Q: The target is an aldolase from Alphaproteobacteria: MADTFKEKGKGEEQKYNLSQELLFKANSRRNKLLGLWLSEQHFGLQGAAAQEYANELVMIDLDAPGIENVIEKIMLDVEKRACKLSEQLLREKIAELQKVAENQVKNEE

The starting nanobody, numbered sequentially along its chain, is: QVQLQESGGGLVQAGGSLRLSCAASGSIFSNTIMGWYRQAPGKQRELVAVIMTSSTLYADSVKGRFTISRDNAKNTVYLQMDSLRPEDTAVYYCNALGFSNSIEQYWGQGTQVTVSS

Predicted structure:
Amino acid sequence: MADTFKEKGKGEEQKYNLSQELLFKANSRRNKLLGLWLSEQHFGLQGAAAQEYANELVMIDLDAPGIENVIEKIMLDVEKRACKLSEQLLREKIAELQKVAENQVKNEE
Amino acid sequence: QVQLQESGGGLVQAGGSLRLSCAASGSIFSNTIMGWYRQAPGKQRELVAVIMTSSTLYADSVKGRFTISRDNAKNTVYLQMDSLRPEDTAVYYCNALGFSNSIEQYWGQGTQVTVSS
């Protein structure tokens, strides 16, 4: 009974740690894809500038996990650049890219 | 693949300074985000500081006391830690996040920093 507790606890900790790593990779990939899409489709950024913007979105999510900080950053950039991108459309794209990113990370394993 | 080697940890009095180094070897990717995380006993690993090309980000608890920098020629990241406090005591881990065809995350083995009163 005691060994069963230890074995179950270890299994749950390993499963938890693995799912957290996959979530981190998927969220980072999603933010990278999102930044590249914004750069090309709305901001007119290309090459190194597009890569730098995308990486900035990844970096913001490292400090305070949660998509709301990323959305806040993007909506300020949209306003600054006078782009026609609604928050609703942004959220729909984020949901789409989340699925893409999760699939990509899963296949990299 | 990136291999990370930390150095510079040790024992220091409160108010003192330490400089951590992390040398990355192996394949080097442009647009890598590198940085430092720390883990105190019984606590979860937390971000300390990260750096990319020219941007930096610090945890609130270390702003103004710690400075991250990067020497791209040596592929080395430094963490200058000033005005150290006992609550800074932790194992400090170097981290690299690369964005090639996949997302790759690498961790060093960690270096102990102990700040005595």

A: All structures and outcomes here are computational predictions, not measurements.

Q: True or false: mutating the binder's leucine 57 to phenylalanine and serine 102 to threonine would favor binding.

A: False; predicted binding falls sharply. Leu57, in CDR2, rests against target Met59 and Asp63, while Ser102, in CDR3, only grazes target Glu108. The variant cannot be placed reliably, so the cause is unclear. The start remains the running best.

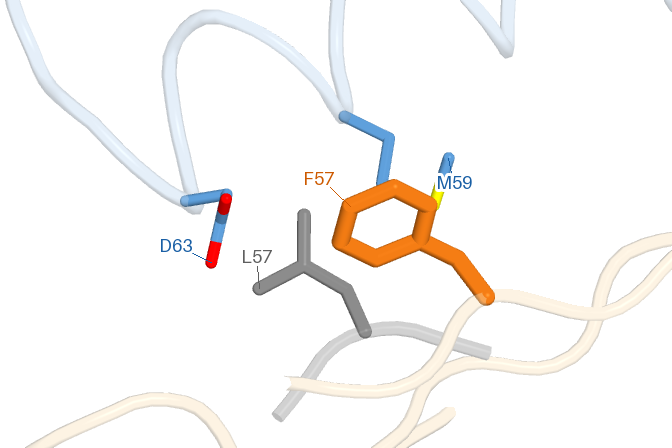
Leucine 57 to phenylalanine near target Met59 and Asp63, with old side chains gray, new ones orange and target residues blue. Dashes in these pictures mark polar contacts in a single prediction; the discussion ignores those that don't recur across predictions.

Q: Any binding benefit from leucine 57 to glutamate with serine 100 to lysine?

A: None; it's a large predicted liability. Ser100, in CDR3, has no stable contact to lose. Glu57 might repel target Asp63, but the pose is too uncertain to tell.

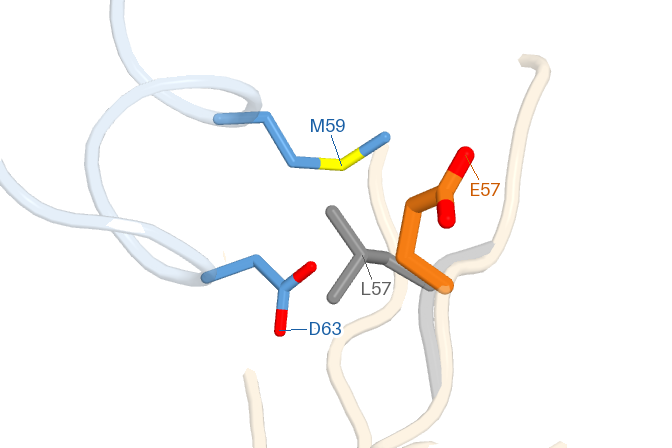
Leucine 57 to glutamate, overlaid on the earlier pose, near target Met59 and Asp63.

Q: In CDR1, do asparagine 31 to phenylalanine and isoleucine 33 to phenylalanine make the binder stickier?

A: No, less sticky in the model. Asn31 has a backbone hydrogen bond with target Asn55, and Ile33 lies against target Val58 and Met59. The rings may crowd this patch, though no dependable pose emerges.

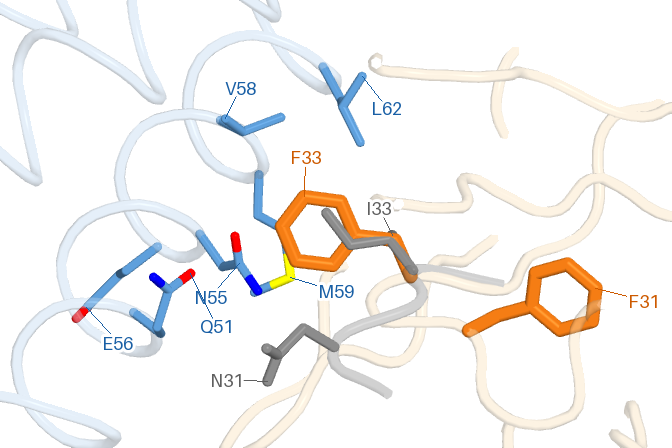
Phenylalanines at 31 and 33, overlaid on the earlier pose, near target Asn55, Val58 and Met59.

Q: Do isoleucine 33 to serine and phenylalanine 99 to glycine weaken or strengthen binding?

A: They greatly weaken predicted binding, leaving the pose unresolved. Phe99, in CDR3, leans on target Lys32 and Val58. Shrinking both it and Ile33 probably strips away hydrophobic contact around that valine.

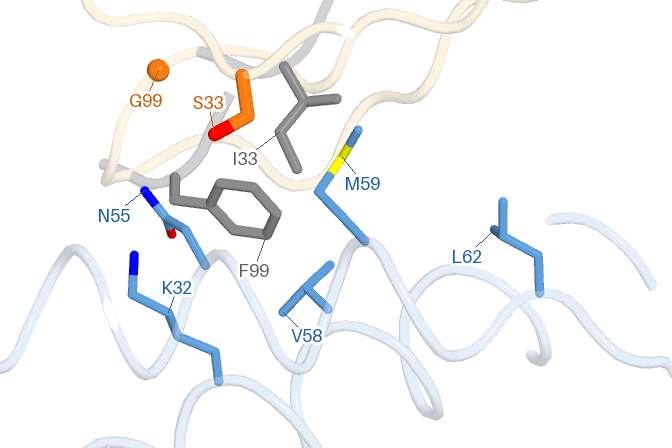
Isoleucine 33 to serine and phenylalanine 99 to glycine, near target Lys32, Val58 and Met59.

Q: Are leucine 57 to arginine and phenylalanine 99 to leucine expected to increase affinity?

A: Yes, an increase is expected, and this becomes the running best. Arg57 keeps contact with target Met59, reaches Ile60 and forms a salt bridge with Asp63. Leu99 stays against target Val58, meets Asn55 and makes a backbone hydrogen bond with Lys32. Binder Asn101 also gains a backbone bond with target Arg29. Charge pairing plausibly helps, but either mutation could be responsible.

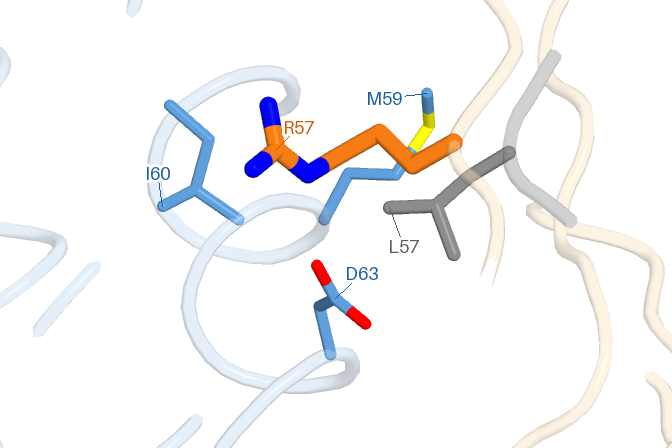
Leucine 57 to arginine, near target Met59, Ile60 and Asp63.

Q: True or false: relative to the running best, leucine 99 to arginine with isoleucine 103 to leucine would favor binding.

A: False; the model strongly disfavors it and settles on no clear pose. Ile103, in CDR3, lies along target Lys25, Ser28 and Arg29. Arg99 would bring positive charge near target Lys32, a possible source of repulsion.

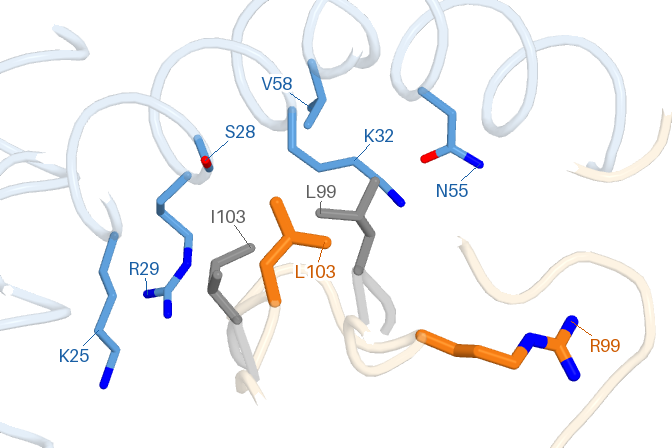
Leucine 99 to arginine and isoleucine 103 to leucine, near target Lys25, Arg29, Lys32 and Val58.

Q: Any benefit from methionine 52 to serine with serine 100 to aspartate?

A: Yes, a large predicted benefit, and both carry forward. Met52, in CDR2, touches target Asn55 and Met59. Ser52 keeps the Met59 contact and hydrogen-bonds to target Glu52, as binder Ser54 and Ser55 now do through backbone bonds. Asp100 gains a backbone bond with target Lys32. The smaller serine may let CDR2 settle closer, while aspartate may suit the basic patch.

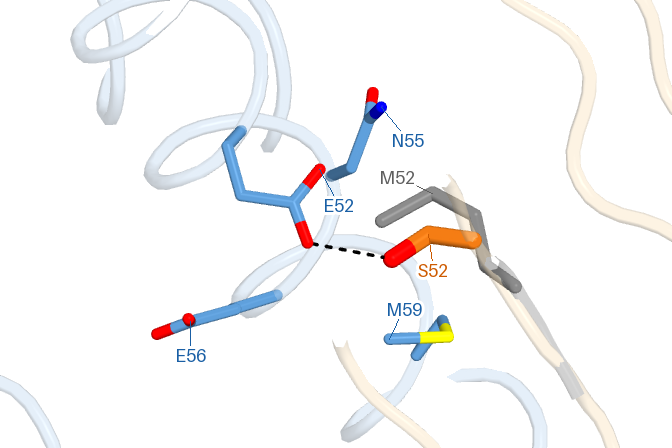
Methionine 52 to serine, near target Glu52, Asn55 and Met59.

Q: Do threonine 53 to serine and asparagine 101 to aspartate make the binder stickier?

A: No, about equally sticky by prediction, so the running best stands. Thr53, in CDR2, only brushes target Glu52, whereas Ser53 hydrogen-bonds to it. Asp101 retains the backbone bond with target Arg29. An added hydrogen bond need not bring a net gain.

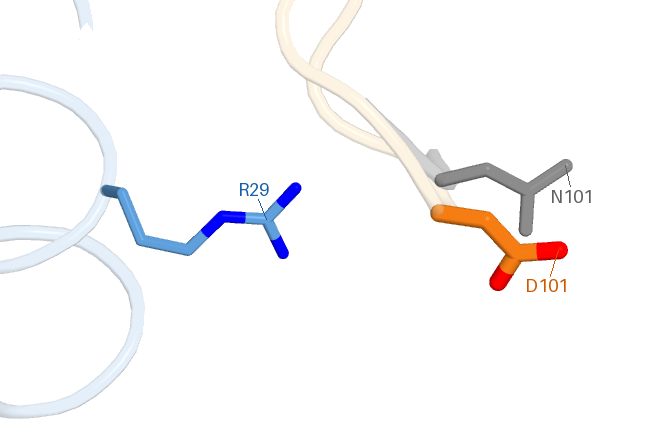
Asparagine 101 to aspartate, beside target Arg29.

Q: Do serine 52 to glutamate and isoleucine 103 to tyrosine weaken or strengthen binding?

A: They weaken it in the model. The binder's new glutamate bonds to target Asn55 instead of target Glu52, and binder Asn31 loses its hydrogen bonds to target Gln51 and Asn55. Tyr103 keeps isoleucine's partners. A longer, acidic side chain at 52 may fit this acidic stretch poorly.

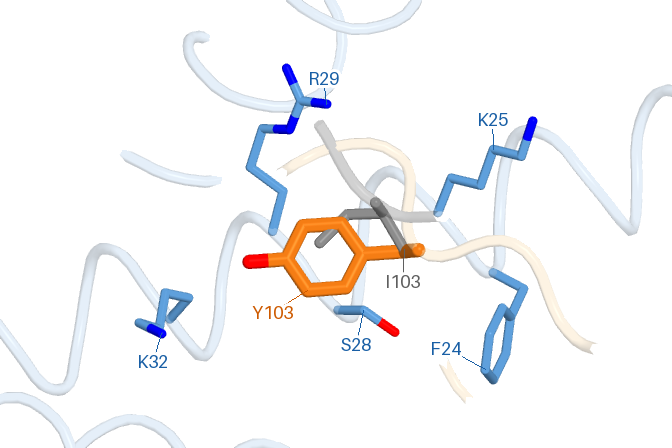
Isoleucine 103 to tyrosine, near target Lys25, Ser28 and Arg29.

Q: Are serine 54 to isoleucine and leucine 99 to lysine expected to increase affinity?

A: No; a large decrease is expected. Ile54 gives up serine's hydrogen bonds to target Glu52 and rests on Glu56. Lys99 holds no lasting contact, losing target Lys32 and Val58. Like arginine, it may be unwelcome beside Lys32.

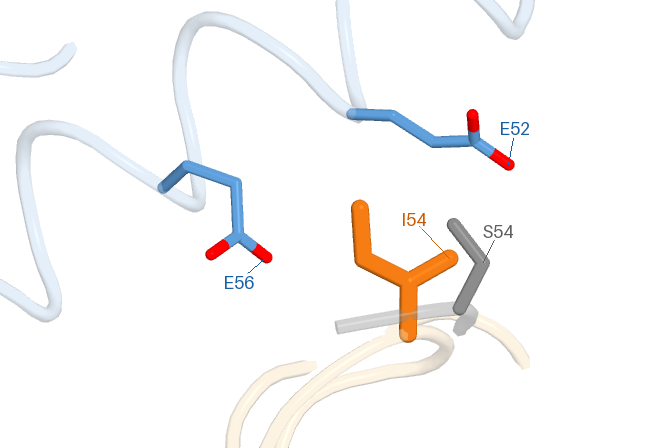
Serine 54 to isoleucine, near target Glu52 and Glu56.

Q: True or false: isoleucine 33 to phenylalanine with asparagine 101 to serine would favor binding.

A: False; predicted binding is much poorer. Phe33 adds target Leu62 to its contacts, but binder Ser52 and Ser54 lose bonds to target Glu52, and Ser101 loses the bond with target Arg29. The ring may nudge neighboring loops out of position.

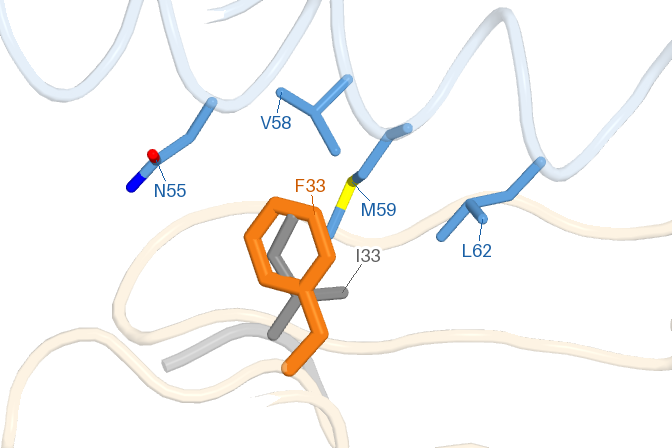
Isoleucine 33 to phenylalanine, near target Asn55, Val58, Met59 and Leu62.

Q: Any benefit from asparagine 31 to histidine with isoleucine 103 to glutamine?

A: None; it's a predicted liability. His31 drops the hydrogen bonds to target Gln51 and Asn55, and binder Asp100 loses its bond with target Lys32. Gln103 touches the same residues as isoleucine, so the lost bonds offer the more visible explanation.

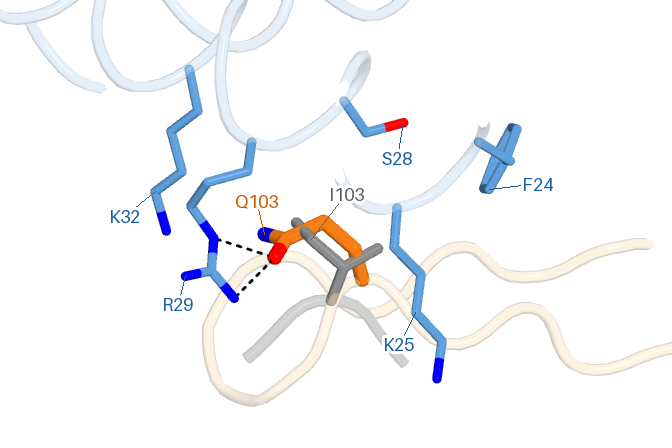
Isoleucine 103 to glutamine, near target Lys25, Ser28 and Arg29.

Q: Do asparagine 31 to threonine and serine 52 to asparagine make the binder stickier?

A: No, less sticky in the model. Thr31 manages only a backbone bond with target Asn55. Asn52 still touches target Met59, but both it and binder Ser54 lose bonds to target Glu52. Even asparagine may be too bulky at 52.

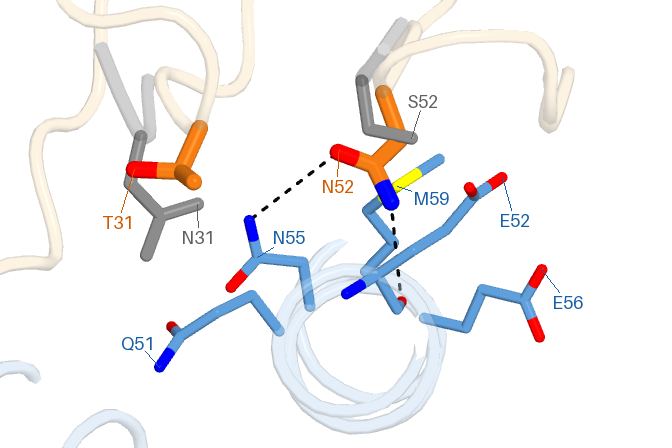
Asparagine 31 to threonine and serine 52 to asparagine, near target Gln51, Glu52, Asn55 and Met59.

Q: Do serine 52 to alanine, serine 54 to arginine and asparagine 101 to aspartate weaken or strengthen binding?

A: They strengthen predicted binding, and all join the running best. Ala52 gives up its bond to target Glu52 and nestles against Asn55 and Met59, while binder Thr53 picks up a bond to that glutamate. Arg54 keeps only the backbone bond with target Glu52, and Asp101 keeps its own with target Arg29. Small size may matter more than a hydroxyl at 52. The new charges may complement their surroundings, though neither forms a salt bridge.

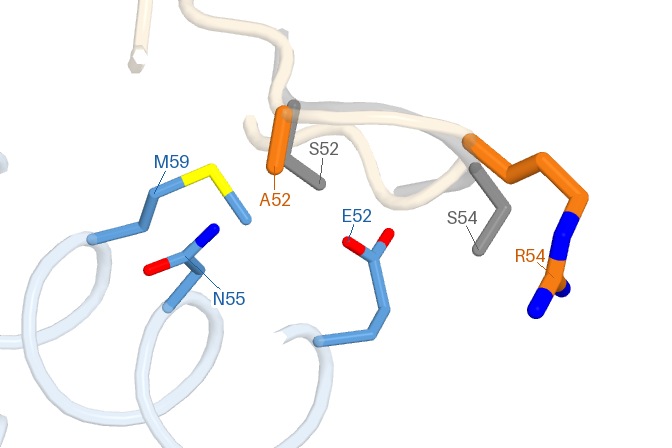
Serine 52 to alanine and serine 54 to arginine, near target Glu52, Asn55 and Met59.

Q: Are asparagine 31 to serine and arginine 57 to aspartate expected to increase affinity?

A: No; a steep decrease is expected. Ser31 lets go of target Gln51 and Asn55. Asp57 replaces the salt bridge to target Asp63 with a like-charge encounter, probably repulsive, and binder Ala52 loses its packing.

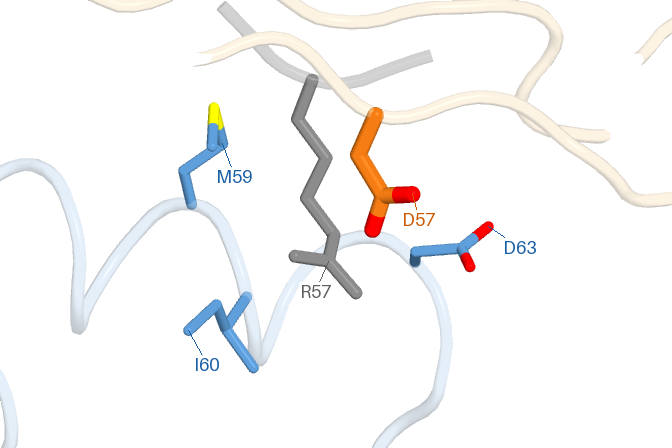
Arginine 57 to aspartate, near target Met59, Ile60 and Asp63.

Q: True or false: isoleucine 33 to methionine with arginine 57 to leucine would favor binding.

A: False; the prediction disfavors it. Met33 keeps target Asn55, Val58 and Met59. Leu57 still touches target Met59, Ile60 and Asp63 but cannot form the salt bridge, suggesting that arginine's charge matters beyond its packing.

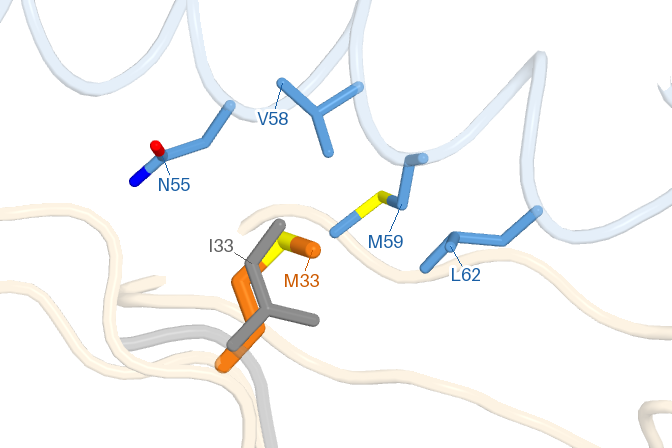
Isoleucine 33 to methionine, near target Asn55, Val58 and Met59.

Q: Any benefit from isoleucine 51 to proline, aspartate 100 to asparagine and aspartate 101 to arginine?

A: None; it's a severe predicted liability, with no trustworthy pose. Ile51 hardly contacts target Met59, but proline could distort CDR2. The other mutations turn an acidic pair positive beside target Arg29 and Lys32, which could also hurt.

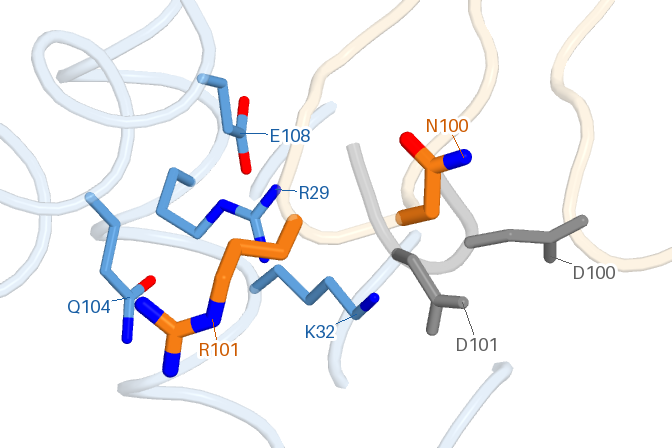
Aspartate 100 to asparagine and aspartate 101 to arginine, overlaid on the earlier pose, near target Arg29 and Lys32.

Q: Which design is best overall?

A: The one carrying Ala52, Arg54, Arg57, Leu99, Asp100 and Asp101, predicted to bind far better than the start, with a confidently modelled interface: QVQLQESGGGLVQAGGSLRLSCAASGSIFSNTIMGWYRQAPGKQRELVAVIATRSTRYADSVKGRFTISRDNAKNTVYLQMDSLRPEDTAVYYCNALGLDDSIEQYWGQGTQVTVSS

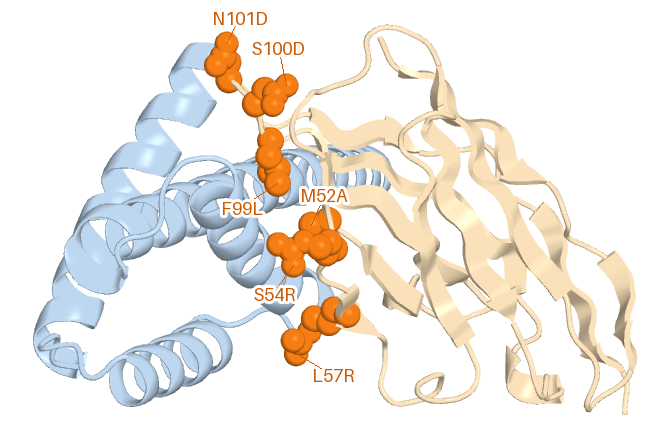
The whole final complex, target pale blue and binder pale orange, with side chains that differ from the start as orange spheres.

Q: What does this target want from a binder?

A: The predictions favor a hydrophobic center flanked by matched charges, though every step combines mutations, so individual preferences are inferences. Binder Ile33, Leu47, Val50 and Ala52 cover the target's helical patch around Val58, Met59 and Leu62, while binder Leu97 and Gln105 meet target Phe24. Position 52 does best small, and Asn31 supplies hydrogen bonds to target Gln51 and Asn55.

On the acidic side, the models favor polar residues at binder 53 to 55 bonding with target Glu52, and Arg57 pairing with target Asp63. On the basic side, they favor binder Leu99, Asp100 and Asp101 making backbone bonds with target Lys32 and Arg29, with binder Ile103 against target Lys25 and Arg29.

They argue against acids at binder 57, positive charge at 99 to 101, longer side chains at 52, an aromatic ring at 33 and replacing Asn31.